Designing a minibinder for a Paenibacillus carbohydrate binding protein

An exposed beta sheet poses a mixed chemical problem. Its aromatic and aliphatic side chains offer a surface to bury, but among and around them lie hydroxyls and backbone amides that need new partners if water is displaced. A site of this kind on a carbohydrate binding protein from Paenibacillus was the target for a 65-residue minibinder. All structures and binding outcomes described here were computed, and none was measured.

The target sequence, possibly a single domain of the protein: MSIINYVANSGFESGLTGWVTSGTVTLNSTYSQTGSNSAQVAGGTSGSYIYKLVSVPDSNNFELMVSLSKNGSGLGPSVIIGVFYFTTGLVYQNTGLLATIPSRLPDGTANNWKTAYFNVEPAFPGATVAQIFITTGLLANSADLLVDDVQLLNSL

The starting binder: QKLIIEHVKVKYEGEEKSALKLQLDDDEEGLGVVYDEEDNKYFLQDKNGKLKEISYKEAKEFLRN

This is the structural model for those sequences.
């Protein structure tokens, strides 16, 4: 039996390669859950987000695991996480996950990280592209989100 | 069809709230799902901006192709 992680560069050790960003998203090479890097997604009212499109089998359940923290001791943002499915022609089909992590993130600069775990509903038949989408909820003066180890895993 | 995801501000029960709106680009009536992450509530928003609270299951059904 082998566990498959469908997300290449899930720990950002190749920088932001393969990840699509909007707003302010930078590489943090100081604080990470694993390795040397994490993705830093601006908080506040920026509306910044990061996502990755990955190839997946349709009709399969998945597990999503992601490491989350905030960049500093101040007010943290909430985090919204989605998994959306598309055909290879990028025609939207269905949603596998839409969830929130409340504004209670640990401080990654103090080496504190939360691992979030989700069951992800399967893609409809023929939908073999998954978009893993991560954004901060808008909250004035909130710290930046740190993201690491974004894993979409096969389920038993 | 394409999925449009945007941060929005909405008014509900007299309060302005930040939310995430999910909308299919070919919806002729301009309907979309509004997700209030703070309270973990889902709404269907009509073209006039009016919100009706719906369940997570109903939100997923609206967004199915």
């Amino acid at each position: 039996m082998s566990i498959i992680n469908y997300v290449a560069n899930s720990g950002f050790e190749s920088g932001l390669t393969g990840w699509v960003t909007s707003g302010t998203v930078t590489l943090n090479s100081t604080y990470s859950q694993t390795g040397s890097n994490s993705a830093q997604v601006a908080g506040g009212t920026s509306g910044s987000y990061i996502y990755k499109l990955v190839s997946v089998p349709d009709s399969n359940n998945f597990e999503l695991m992601v490491s989350l923290s905030k960049n500093g001791s101040g007010l943290g943002p909430s985090v919204i996480i989605g998994v959306f499915y598309f055909t290879t022609g990028l025609v939207y089909q269905n949603t596998g996950l839409l969830a929130t992590i409340p504004s209670r993130l640990p401080d990654g600069t103090a080496n504190n990280w939360k691992t979030a775990y989700f069951n992800v509903e399967p893609a409809f038949p023929g939908a073999t592209v998954a978009q893993i989408f991560i954004t901060t909820g808008l909250l004035a003066n909130s710290a930046d989100l740190l993201v690491d180890d974004v894993q979409l895993l096969n389920s038993l | 069809q394409k999925l449009i995801i945007e941060h929005v501000k909405v008014k509900y029960e007299g309060e302005e709230k930040s939310a995430l709106k999910l909308q299919l680009d070919d919806d002729e009536e301009g309907l979309g799902v509004v997700y209030d992450e703070e309270d973990n509530k889902y709404f269907l928003q009509d073209k006039n901006g009016k919100l009706k609270e719906i369940s997570y299951k109903e939100a997923k059904e609206f967004l199915r192709n």

The binder initially laid its strands across target residues I80, F84, Y92, L98 and F133, while its helix and tail reached the target's E121, F124 and Q93. Each variant was made from the best design so far, called the parent, and compared with it.

The first variant changed E to S at position 37 and ranked higher. In this binder loop, serine lay against the target's I80 and T100, as glutamate had. Elsewhere, binder Y42 gained a hydrogen bond to the backbone of target L98, and binder Y56 packed against that leucine. A small, neutral residue may have been easier to accommodate beside the nonpolar I80 than a carboxylate. S37 was carried forward.

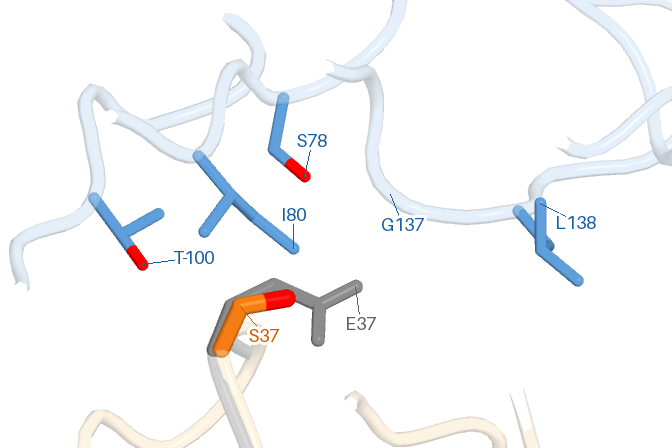
E to S at position 37, with the old side chain in gray, the new one in orange, and target residues including S78, I80 and T100 in blue. Each close-up shows one of several predicted models, with close polar atoms joined by dashes; the discussion ignores those that don't recur across predictions.

Changing Q to W at position 1 left the ranking about the same, and the parent was retained. Both residues joined the binder's N terminus to target Y92 through a hydrogen bond between backbones, which needs no particular side chain. The indole added no contact, and binder Y35 lost its hold on target A99 and T100 without evident net cost.

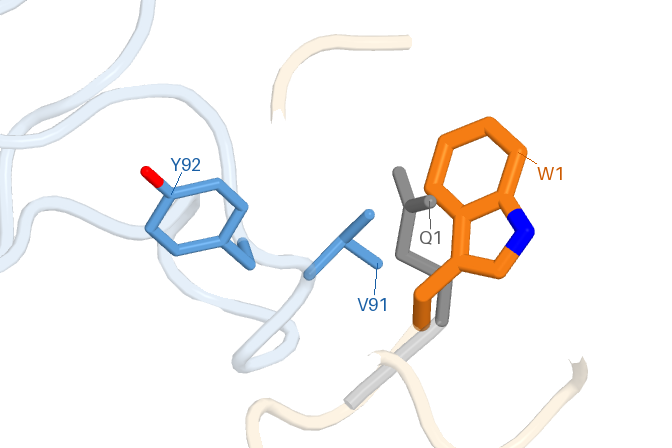
Q to W at position 1, beside target V91 and Y92.

A variant combining L to E at position 24 with N to D at position 65 was about as likely to bind as the parent, by the model, and was not kept. On the binder's second strand, glutamate still rested against target Y92, presumably through its methylene groups. At the C terminus, aspartate gave up the hydrogen bonds that asparagine had made to target Y92 and Q93, suggesting that these contributed little.

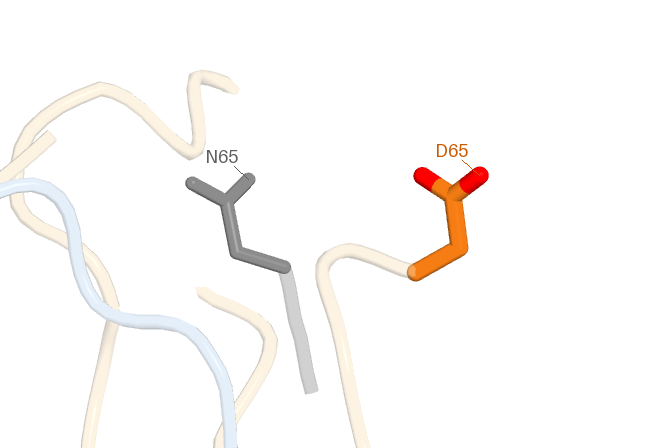
N to D at position 65, with the old binder laid onto the new pose and no target residue near enough to draw.

With I to K at position 5, the ranking again held level. Isoleucine on the binder's first strand had touched target F84 and F133; lysine preserved that packing and added a hydrogen bond to target Q131. Its long hydrocarbon stem could plausibly stand in for an aliphatic residue. However, binder L3 lost contact with target F86, and binder L22 with target L98. The parent kept I5.

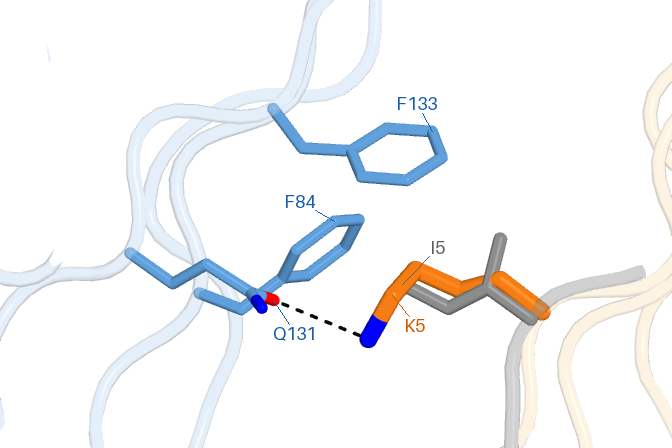
I to K at position 5, with target F84, Q131 and F133.

The pairing of L to A at position 3 and L to F at position 22 ranked far lower. In the parent, these leucines on the first and second strands converged on target F84, with L3 also reaching target F86 and Y92, and L22 reaching target L98. The variant could not be placed reliably on the target. Shrinking one residue while enlarging the other may have spoiled the fit, but this pair alone could not apportion the blame.

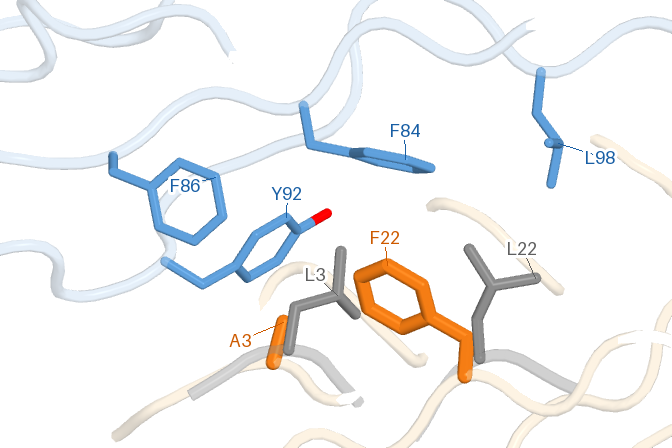
L to A at position 3 and L to F at position 22, with target F84, F86, Y92 and L98.

Exchanging R to K at position 64 made no appreciable difference to the rank. Either residue in the binder's tail lay against target F124, consistent with their shared ability to present a long, positively charged side chain to an aromatic ring. Arginine stayed.

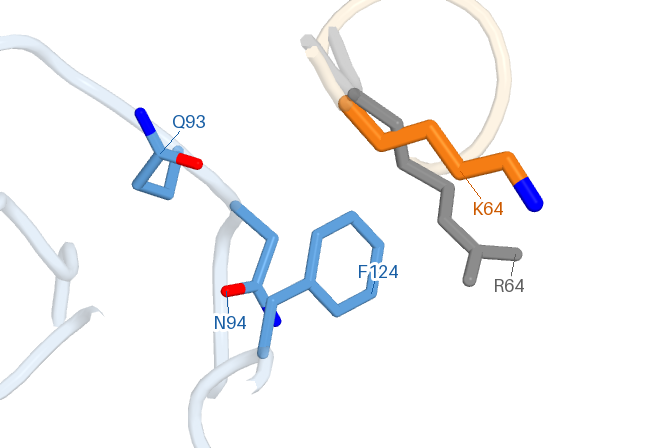
R to K at position 64, near target Q93, N94 and F124.

The mutation L to M at position 20 made binding less likely, by the model. From the binder's second strand, methionine maintained leucine's contact with target I80 and also reached target F133, so lost contacts did not explain the decline. One possibility was the greater cost of ordering a flexible, unbranched side chain.

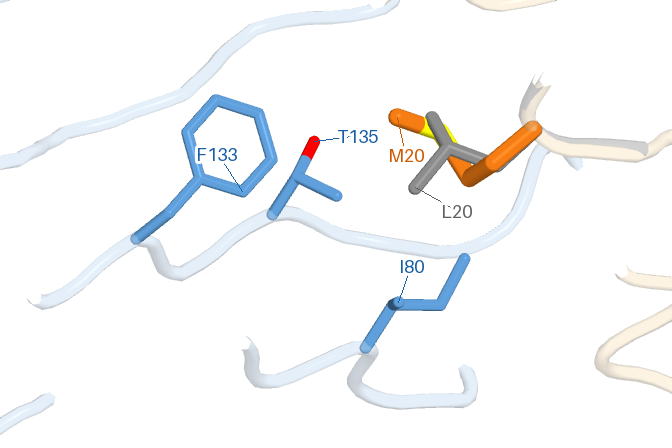
L to M at position 20, with target I80, F133 and T135.

On the same strand, S to M at position 18 ranked alongside the parent and was not adopted. Serine already touched L138 in a target loop, and the longer, more hydrophobic methionine found no further partner.

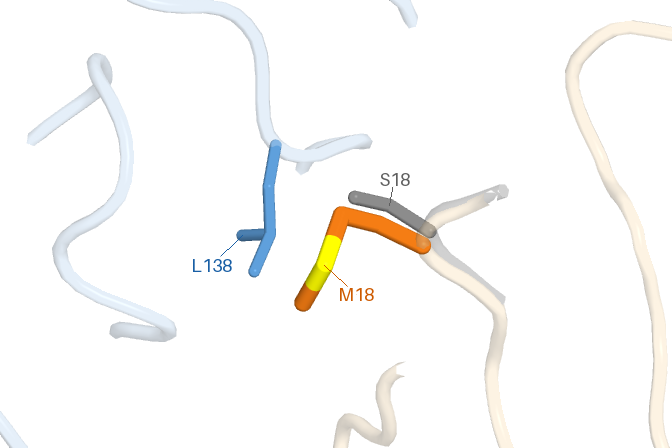
S to M at position 18, beside target L138.

When L to A at position 3 was combined with L to F at position 63, the variant ranked lower. Alanine still touched target F86 and Y92 but no longer reached F84. In the binder's helix, phenylalanine packed against target Y92 without the backbone hydrogen bond that leucine had made. Binder L20 gained contact with target F133, while binder Y35 stopped packing against target T100. Either mutation could have contributed to the decline.

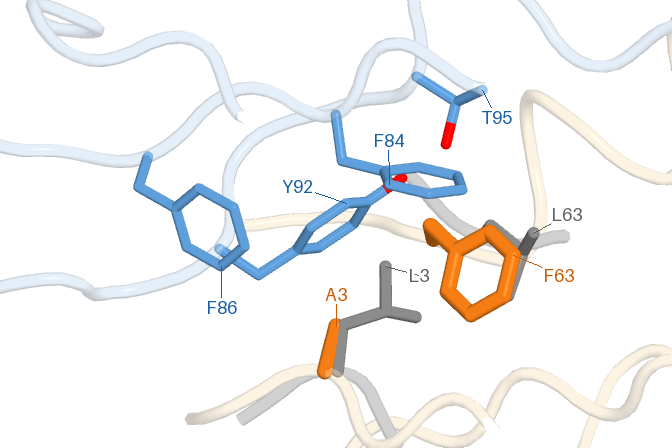
L to A at position 3 and L to F at position 63, with target F84, F86, Y92 and T95.

Made alone, L to A at position 3 also lowered the rank. Leucine had spanned the target's aromatic cluster of F84, F86 and Y92, whereas alanine touched only Y92, and a new backbone hydrogen bond between binder K60 and target T95 did not compensate. A methyl group was apparently too small to cover these rings. This mutation could account for the decline seen with F63, while the much steeper fall with F22 suggested an added penalty at position 22.

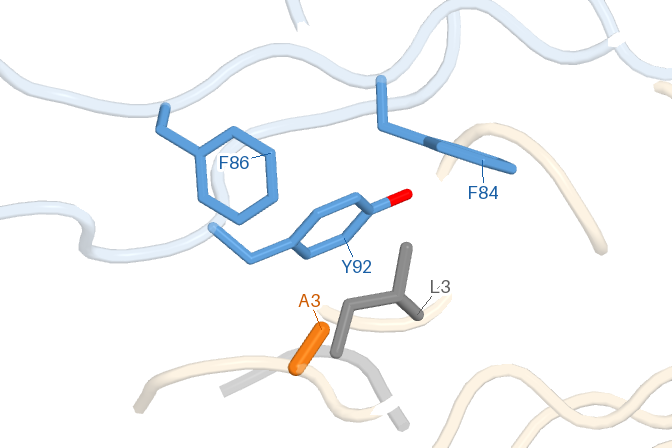
L to A at position 3, facing target F84, F86 and Y92.

The variant with L to I at position 3 was less likely to bind, by the model. Isoleucine reached the same target aromatics as leucine, but binder Y35 lost its packing against target A99 and T100 and its hydrogen bond to the T100 backbone. Branching closer to the main chain may have altered how the binder's sheet was seated. Together with alanine, this implied that position 3 depended on shape as well as hydrophobic bulk.

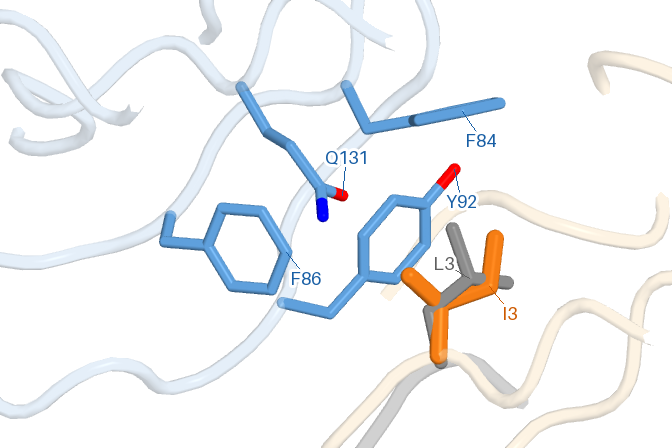
L to I at position 3, with target F84, F86, Y92 and Q131.

On the binder's third strand, Y to H at position 35 raised the rank. Histidine kept tyrosine's hydrogen bonds to the backbone and side chain of target T100 and its packing against L98 and A99, though it no longer packed against I80 or T100. Binder S37 also lost touch with I80. Meanwhile, new hydrogen bonds linked the backbone of binder D36 to target T100, the backbone of binder S37 to target S78, and binder N40 to the T100 backbone. The smaller ring probably let the neighboring binder segment settle against these polar groups. This variant, carrying H35 and S37, became the parent.

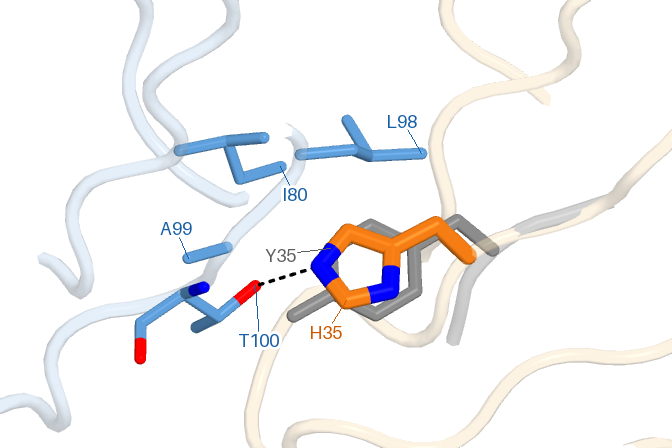
Y to H at position 35, with target I80, L98, A99 and T100.

Against that parent, I to Q at position 5 ranked lower. Glutamine formed a hydrogen bond to target Q131 and still touched F133, but lost F84. Among other adjustments, binder H35 lost its bond to the backbone of target T100, while binder H7 gained one to the backbone of target T136. Lysine had earlier reached Q131 while retaining F84 and had been tolerated, so covering F84 seemed to matter more than pairing with Q131.

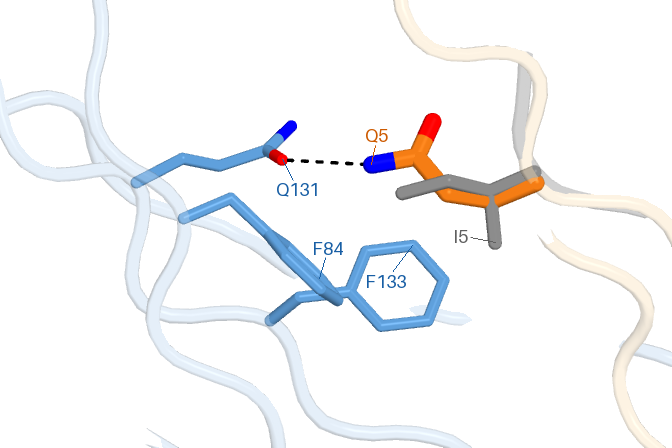
I to Q at position 5, with target F84, Q131 and F133.

Introducing H to P at position 7 together with K to R at position 21 left the modelled likelihood of binding essentially unchanged. On the first strand, proline retained histidine's contacts with target G47 and L138 but gave up its packing and hydrogen bond with T135. Neither residue at position 21 engaged the target steadily. New packing of binder K9 against target L138, and of binder H35 and S37 against target I80, may have balanced the loss. The parent stood.

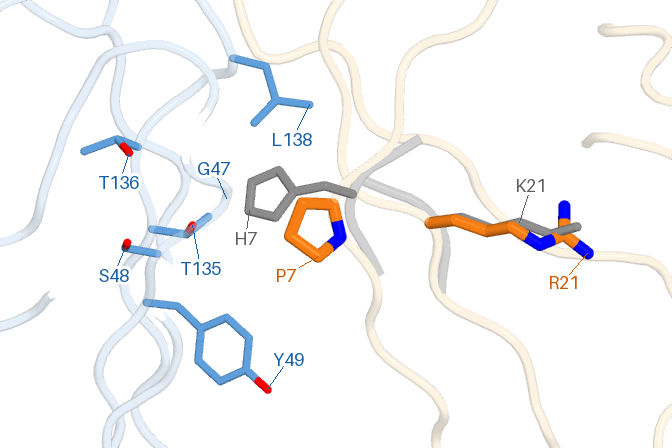
H to P at position 7 and K to R at position 21, with target residues including G47, T135 and L138.

Next came Q to G at position 1 with H to P at position 7, a variant more likely to bind, by the model. Glycine only grazed target Y92, without glutamine's backbone hydrogen bond. Proline again touched target G47 and L138 but not T135, and the same new packing appeared at binder K9, H35 and S37. The contacts thus did not explain why this pair fared better than the preceding one. A freer N terminus might have helped, but neither mutation was tested alone. Both G1 and P7 passed into the new parent.

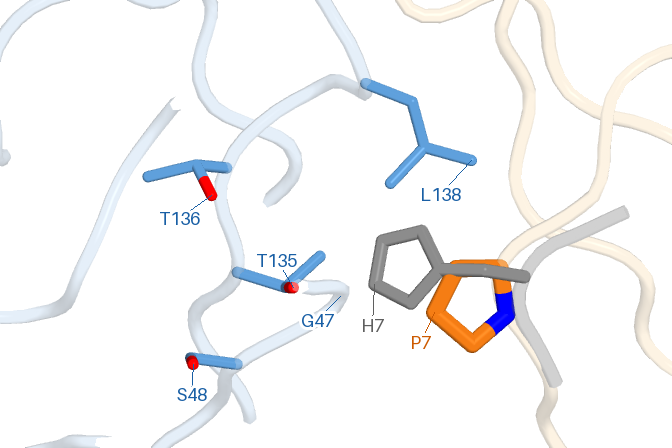
H to P at position 7, with target residues including G47, S48, T135 and L138.

A variant bearing N to Y at position 40 and R to F at position 64 fell far below the parent in rank. Binder N40, on the fourth strand, had formed a hydrogen bond to the backbone of target T100, and binder R64 had rested against target F124. No dependable arrangement of the new complex emerged. Bulky rings may have disrupted the polar fit at one site or removed a useful charge at the other, but their effects could not be separated.

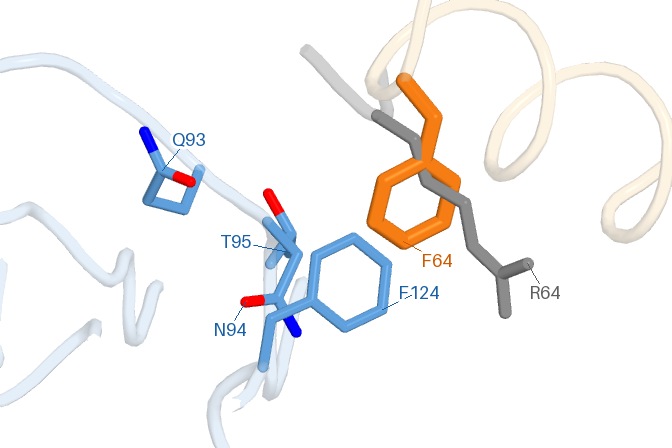
R to F at position 64, near target Q93, N94, T95 and F124.

In the binder's helix, K to Y at position 60 made binding far less likely, by the model. Lysine had formed a salt bridge with target E121, whereas the neutral tyrosine lay against target F124. Contacts shifted well beyond the helix: binder P7 moved from target L138 to Y49 and T135, binder L22 lost target L98, and binder H35 lost target I80. The charge pair may therefore have helped to position the whole binder.

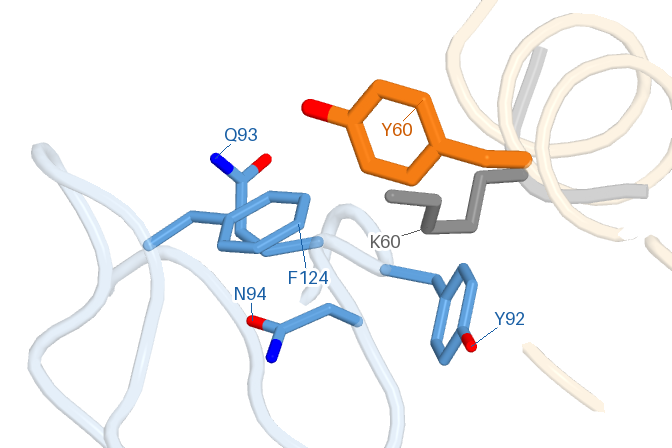
K to Y at position 60, with the old binder laid onto the new pose and target Y92, Q93, N94 and F124 drawn.

The mutation D to N at position 36 ranked far lower. Aspartate, on the third strand, had bonded to target T100 through its backbone, while asparagine made only marginal contact. Binder S37 exchanged its backbone hydrogen bond to target S78 for a side-chain one, binder E38 lost a hydrogen bond to target S103, and binder H35 parted from target I80. The carboxylate may have supported the shape of the adjoining loop, although the contacts did not establish why so small a change cost so much.

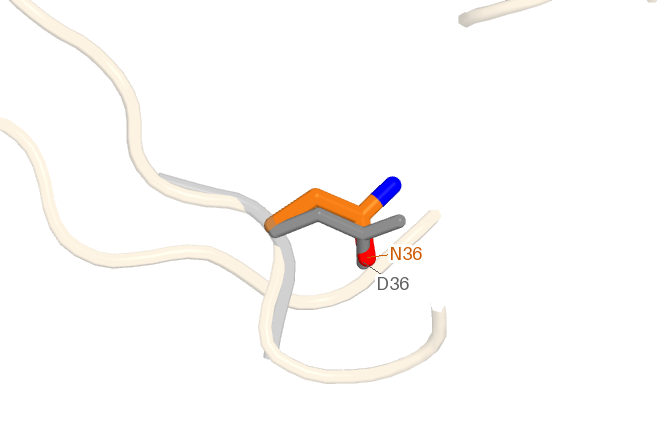
D to N at position 36, with no target residue near enough to draw.

The best design overall carried Q to G at position 1, H to P at position 7, Y to H at position 35 and E to S at position 37. It ranked far higher than the starting binder, and its interface was predicted with confidence.

Its sequence: GKLIIEPVKVKYEGEEKSALKLQLDDDEEGLGVVHDSEDNKYFLQDKNGKLKEISYKEAKEFLRN

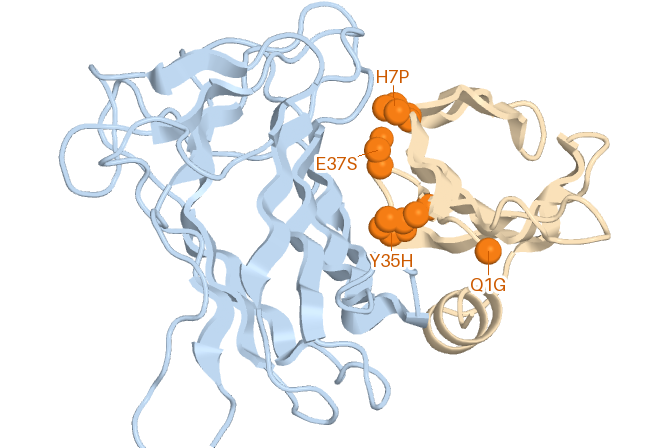
The whole final complex, with the target in pale blue, the binder in pale orange, and side chains that differ from the start as orange spheres.

The predictions favored a binder that covered the target's I80, F84, Y92, L98 and F133 with well-fitted aliphatic side chains: leucines at binder positions 3, 20 and probably 22, and enough hydrocarbon at position 5 to reach F84. Beside that patch, they favored a compact polar segment, with binder H35, D36, S37 and N40 supplying hydrogen bonds to target T100 and S78, and a lysine at position 60 opposite target E121. Binder positions 1, 18, 24 and 65 appeared more permissive, G1 and P7 were favored as a pair, and position 64 accepted either arginine or lysine. The changes to avoid, by the model, were shrinking or rebranching L3, methionine at 20, glutamine at 5, the neutral replacements tried for D36 and K60, and aromatic rings placed together at 40 and 64.